The target is a DUF4429 domain-containing protein from Pseudonocardiaceae.

Target sequence: MLVRTKRGSVEFDGSSVTLRPPRGLGGIIGGKSAMSVPLRAIRYIEFSEPAGMKSGYFRVNTGQPPLSGTAMRPAFMEAVSDPHSIVFTRGEAPSFAELRNAIEAALGR

Starting nanobody, numbered sequentially along the chain: QVQLVESGGGLVQAEGSLRLSCLVSGDTSNILIMGWYRQAPGKQREFVARIPLNGEIEYADSVRGRFTISKDNSKKTLYLQMGSLQPEDTAVYYCRLVKTRAYWGQGTQVTVSS

Predicted starting complex, target first:
């Protein structure tokens, strides 16, 4: 299952979740690395819906402290720079919700 | 939607063999995981074996070396070949499939007599 956005992509293949940054002109040289996390290392998916001016975010939690944000620095802003995270818009939320549901179903083994 | 129908369960003596089948019907696109679970009387349902879309087949330690999971995509069927069966393997066996959610079959009874 693959979800693509302007901010990158996330793929779940039944065994691993792979987060890829967007490929710009520097994608041949100096592009960001993909982050691949095996299912057995995933504890849960952090998932936040978009609300007003706040983006949603999808984050693979492997045991790190969850994003918590404050009124002055919302959690989605931390997600922008987090390599285990991708932020998403209201229009993208259904696709990320499906991806979360598939991963959570797989974790319920 | 997807439907799962198990078959091949029955009564078998200890050290015997059975092959379970799971026919998958409906929309079979984008399947991420196929697997088998079992539930013995008075116990929680437990993992037996799984095939992910990409990656290695996994087995529960209790069945490793005795059971073999396989699939036939042309027949839309998942199999569980069970060998060296013991009375402790007595359970209802369930087929499970993951797409955007988990799907379960109705189960098939396997009874291993001593």
């Amino acid at each position: 299952m693959l979800v693509r956005t302007k901010r990158g992509s996330v793929e779940f293949d039944g065994s691993s979740v792979t987060l890829r940054p967007p490929r710009g002109l520097g994608g041949i040289i100096g592009g960001k690395s993909a982050m691949s996390v095996p299912l057995r290392a995933i504890r849960y998916i952090e998932f936040s819906e978009p609300a007003g001016m706040k983006s949603g975010y999808f984050r693979v939690n492997t045991g790190q402290p969850p994003l918590s944000g404050t009124a002055m620095r919302p959690a989605f802003m931390e997600a922008v720079s987090d390599p285990h995270s991708i932020v998403f818009t209201r229009g993208e939320a259904p696709s990320f919700a499906e991806l979360r549901n598939a991963i959570e179903a797989a974790l319920g083994r | 939607q997807v439907q799962l129908v198990e078959s091949g369960g029955g009564l078998v003596q200890a050290e015997g063999s059975l092959r379970l089948s799971c026919l998958v019907s409906g929309d079979t696109s984008n399947i991420l995981i196929m697997g088998w679970y079992r539930q013995a009387p008075g116990k929680q349902r437990e993992f037996v074996a799984r095939i992910p879309l990409n990656g290695e087949i996994e087995y529960a330690d209790s069945v490793r070396g005795r059971f073999t999971i396989s699939k036939d995509n042309s027949k839309k069927t998942l199999y569980l070949q069970m060998g060296s069966l013991q009375p402790e393997d007595t359970a209802v066996y369930y087929c499970r499939l993951v797409k955007t959610r988990a799907y379960w079959g109705q189960g098939t009874q396997v009874t291993v007599s001593s």

All structures and outcomes here are computed, so the effect of each replacement is a prediction rather than a measurement.

The first variant changes R to H at position 96, in the binder's CDR3, and ranks better than the start. Histidine keeps the hydrogen bond that arginine makes to the backbone of target A105, while the surrounding contacts shift. Binder Y37, R50 and V98 gain packing against target G108, L39 and A106, respectively, and binder L32 lets go of target M1 and D13. A more compact donor may let the nanobody settle more comfortably against this helix. H96 goes into the working design.

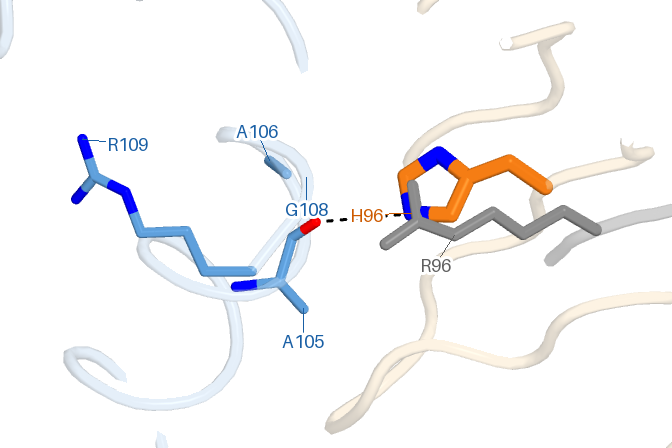
R to H at position 96, with the old side chain in gray, the new one in orange and target A105, A106, G108 and R109 in blue. These views use one predicted model apiece and draw its polar contacts as dashes; the discussion ignores those that don't recur across predictions.

With A to G at binder position 102, also in CDR3, computed binding goes up. The alanine rests against target A105, whereas glycine only grazes it. Less contact does not by itself explain a gain, but removing the methyl group may relieve crowding or free the loop's backbone. The working design now carries H96 and G102.

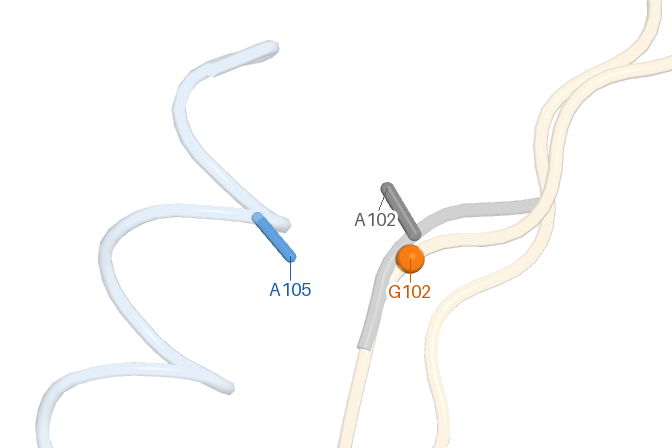
A to G at binder position 102, beside target A105.

Replacing K with R at CDR3 position 99 leaves the ranking about where it is. Either side chain only brushes target M1 and A102, so exchanging one positive residue for another probably matters little. Binder Y37 loses the working design's hydrogen bond to the backbone of target G108, at no evident cost. K99 stays.

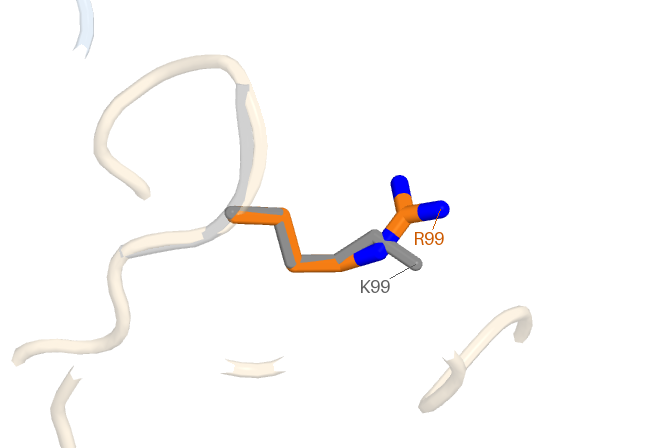
K to R at position 99, with no target residue close enough to be drawn.

For G to R at position 55, in CDR2, the predicted effect is negative. Glycine has only slight contact with target S15, while arginine packs against it and forms a salt bridge with target D13. Meanwhile, binder N54 loses its side-chain hydrogen bond to D13. An attractive charge pair is not enough here, perhaps because the loop depends on a backbone shape that glycine adopts easily. The working design keeps G55.

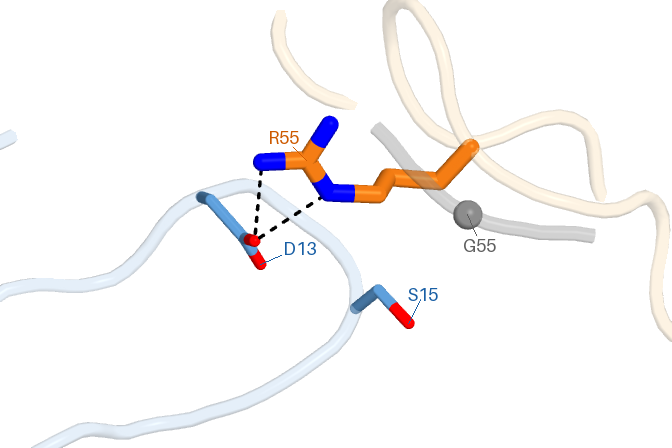
G to R at position 55, with target D13 and S15.

Next door, N to Y at position 54 has an essentially neutral predicted effect. Tyrosine gives up asparagine's side-chain hydrogen bond to target D13, but keeps the packing on D13, the backbone-to-backbone bond with it and the backbone hydrogen bond to target S15. This suggests that the main chain does much of the work, and that the lost side-chain bond alone does not explain the arginine result at 55. N54 is retained.

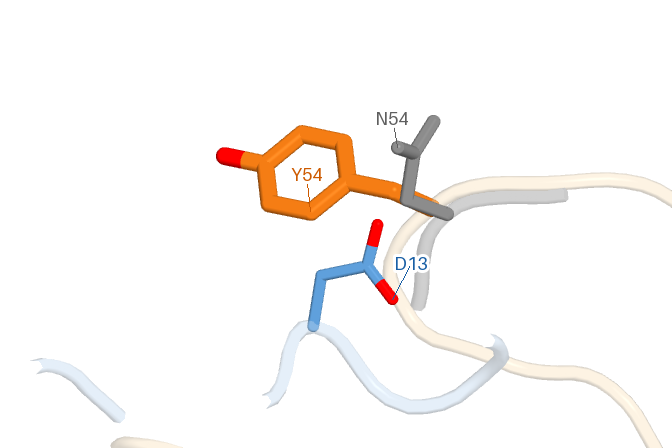
N to Y at position 54, next to target D13.

Changing L to Y at CDR2 position 53 makes no real difference to computed binding. Leucine sits at the fringe of target D13, and so does tyrosine, whose ring and hydroxyl find no new partner. The position appears to lie outside the main interface, and leucine remains.

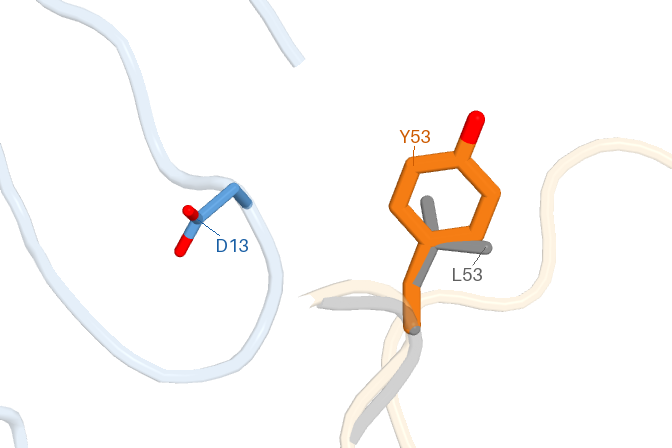
L to Y at position 53, near target D13.

The replacement of V with L at position 98, in CDR3, ranks far worse. In the working design, valine lies against target A102 and A105, small residues on one face of a helix. With leucine, no reliable bound arrangement is predicted, so there are no new contacts to compare. A plausible reading is that the fit is too close for a longer side chain, even an equally hydrophobic one. V98 stays.

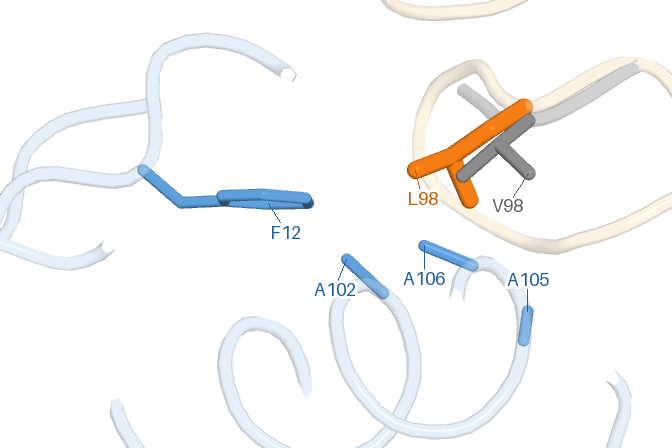
V to L at position 98, with target F12, A102, A105 and A106.

Back in CDR2, G to L at position 55 is expected to hurt badly. Leucine turns glycine's glancing contact with target S15 into packing on both D13 and S15, and binder N54 again loses its side-chain bond to D13. As with arginine, added contact accompanies a poorer result. Leucine may suffer more because it brings nonpolar bulk to polar residues without a compensating salt bridge. Glycine is kept.

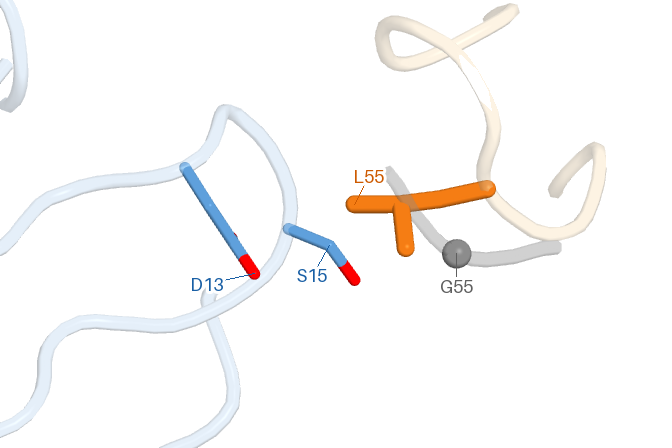
G to L at position 55, against target D13 and S15.

With L to Y at position 32, in CDR1, computed binding holds steady. Leucine packs on target F12. Tyrosine keeps that contact, reaches target M1 and D13, and hydrogen-bonds to the backbone of M1. These additions bring no predicted benefit, so covering F12 may be all that is needed here. The working design keeps L32.

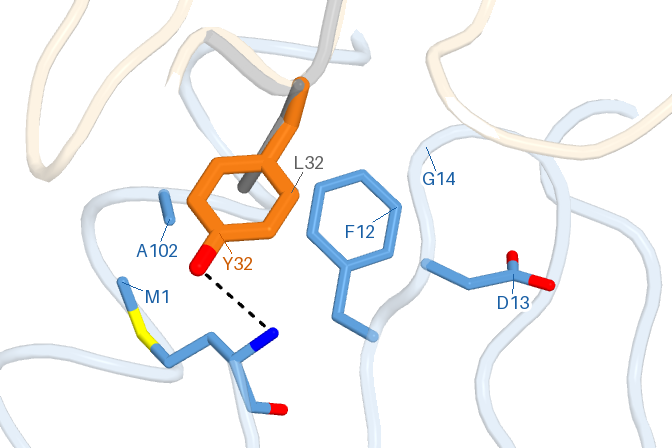
L to Y at position 32, with target M1, F12 and D13 among the residues drawn.

A variant with P to F at CDR2 position 52 ranks worse. Proline sits against target G14 and S15, and phenylalanine keeps those contacts while extending to target L39. However, binder R50 loses its own packing on L39, binder Y37 its hydrogen bond to target G108, and binder N54 its side-chain bond to target D13. The large ring seems to displace its neighbors, and the loop may also miss proline's rigidity. P52 remains.

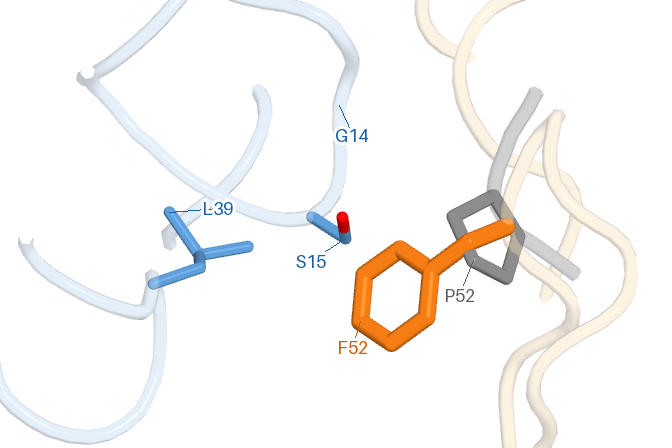
P to F at position 52, with target G14, S15 and L39.

Computed binding drops sharply with R to E at position 50, in CDR2. Arginine packs on target L39, while the glutamate variant yields no trustworthy docked structure. The long arginine side chain may cover this hydrophobic residue in a way that a shorter, negative one cannot. Length and charge change together, so their roles cannot be separated. R50 stays.

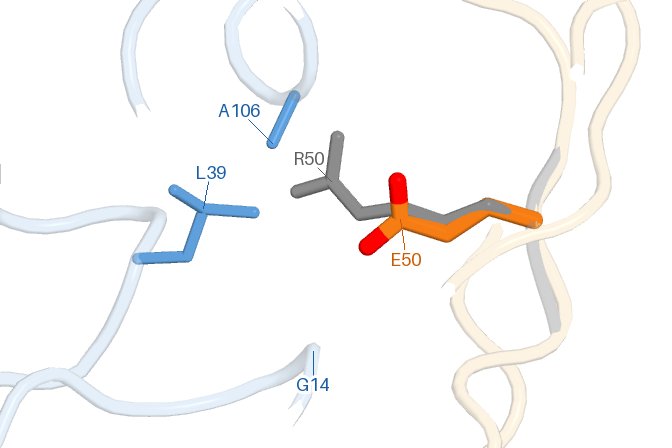
R to E at position 50, with the variant laid onto the earlier design's pose near target G14, L39 and A106.

Swapping E for D at CDR2 position 58 is expected neither to help nor to hurt. Glutamate makes only marginal contact with target R40, whereas aspartate forms a salt bridge with it. Charge pairs at an interface's edge often contribute little because water competes for them, which may be the case here. The working design retains E58.

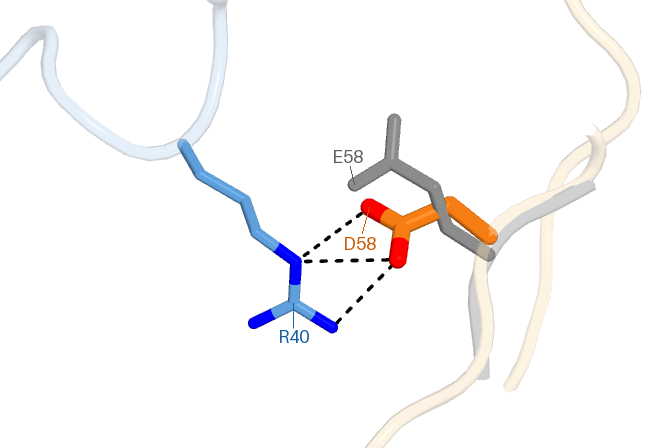
E to D at position 58, beside target R40.

Putting P in place of G at position 55 has a negative predicted effect. Glycine's light touch on target S15 disappears, and proline makes no consistent target contact. Since arginine, leucine and proline all fare worse despite quite different contacts, the likeliest shared cause is the loss of glycine's backbone freedom. G55 is kept.

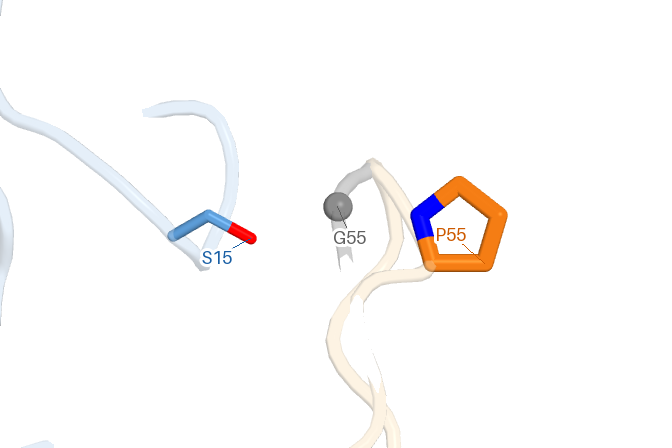
G to P at position 55, near target S15.

With P to L at position 52, the design ranks much worse. Leucine keeps proline's contact with target S15 but loses G14, which binder L32 now touches instead. Binder N54 loses its side-chain bond to target D13, and binder T100, over in CDR3, comes away from target M1 and E98. Together with the phenylalanine result, this suggests that compact, rigid proline helps seat the whole binding face. Proline stays.

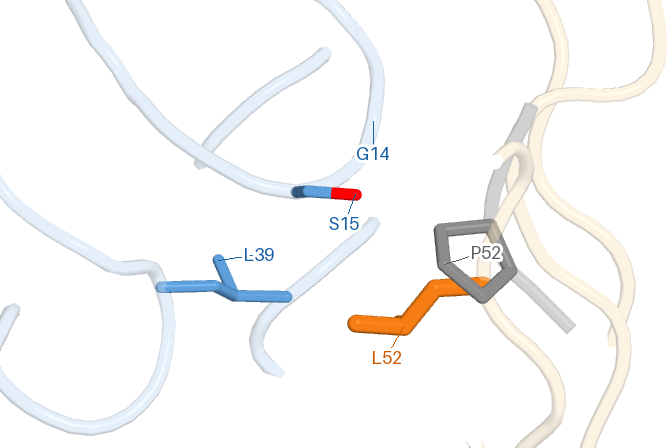
P to L at position 52, with target G14, S15 and L39.

The predicted effect of I to L at CDR1 position 33 is negligible. Isoleucine spans target G14 and A106, while leucine packs only on A106. Binder H96 gains contact with A106, and binder N54 loses its side-chain bond to target D13. The site apparently accommodates either isomer with some rearrangement, and I33 is retained.

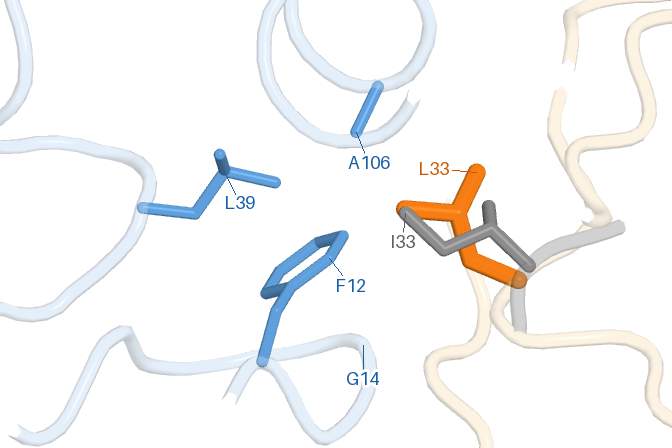
I to L at position 33, with target G14 and A106 among the residues drawn.

Changing V to G at position 98 sends computed binding far down. Glycine has no side chain to replace valine's packing on target A102 and A105, and no dependable complex is predicted. With both a larger and a smaller residue faring so poorly, valine's size and branched shape appear to matter. V98 remains.

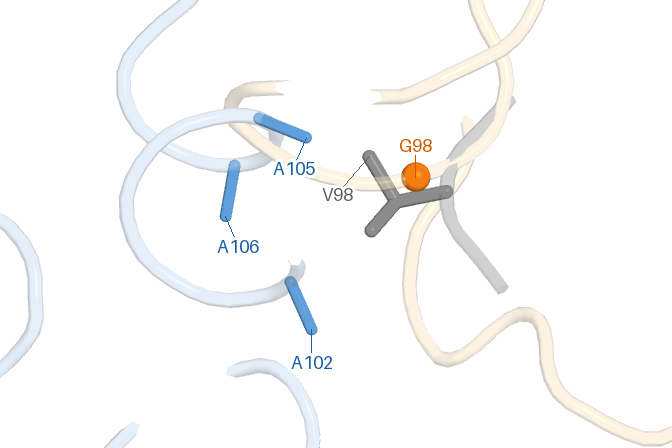
V to G at position 98, with the variant laid onto the earlier design's pose beside target A102, A105 and A106.

The best design overall carries R to H at position 96 and A to G at position 102. It ranks far better than the start and has a confidently predicted interface.

Final sequence: QVQLVESGGGLVQAEGSLRLSCLVSGDTSNILIMGWYRQAPGKQREFVARIPLNGEIEYADSVRGRFTISKDNSKKTLYLQMGSLQPEDTAVYYCHLVKTRGYWGQGTQVTVSS

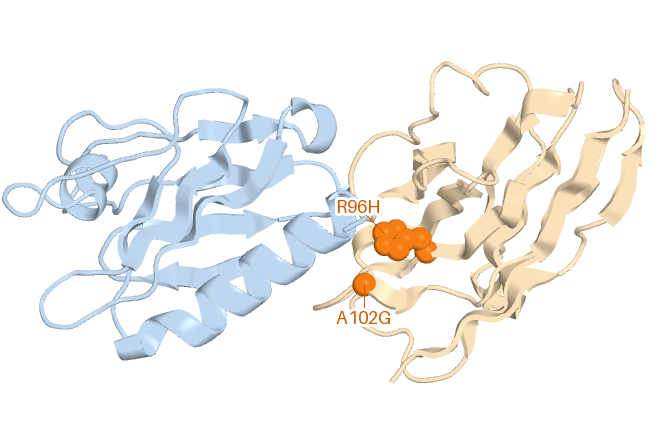
The whole final complex, with the target in pale blue, the binder in pale orange and side chains that differ from the start as orange spheres.

Against this target, the predictions favor a close fit to the helix bearing A102, A105 and A106, and to the loop from D13 to S15. On the helix side, the binder does best with valine at 98, histidine rather than arginine bonding to the backbone from 96, and glycine rather than alanine at 102. At the loop, the preference is for proline at 52, backbone hydrogen bonds from 54 and glycine at 55, with arginine at 50 covering nearby target L39. Leucine or tyrosine serves at binder position 32, and isoleucine or leucine at 33. Binder Y37 and W104 on target G108, and binder T100 on target M1 and E98, complete the modelled interface, though no variant replaces them.

The predictions argue against resizing binder V98, putting glutamate at 50, adding bulk at 52 or giving up glycine at 55. Extra contacts from binder positions 32, 55 and 58, including salt bridges, bring no computed gain.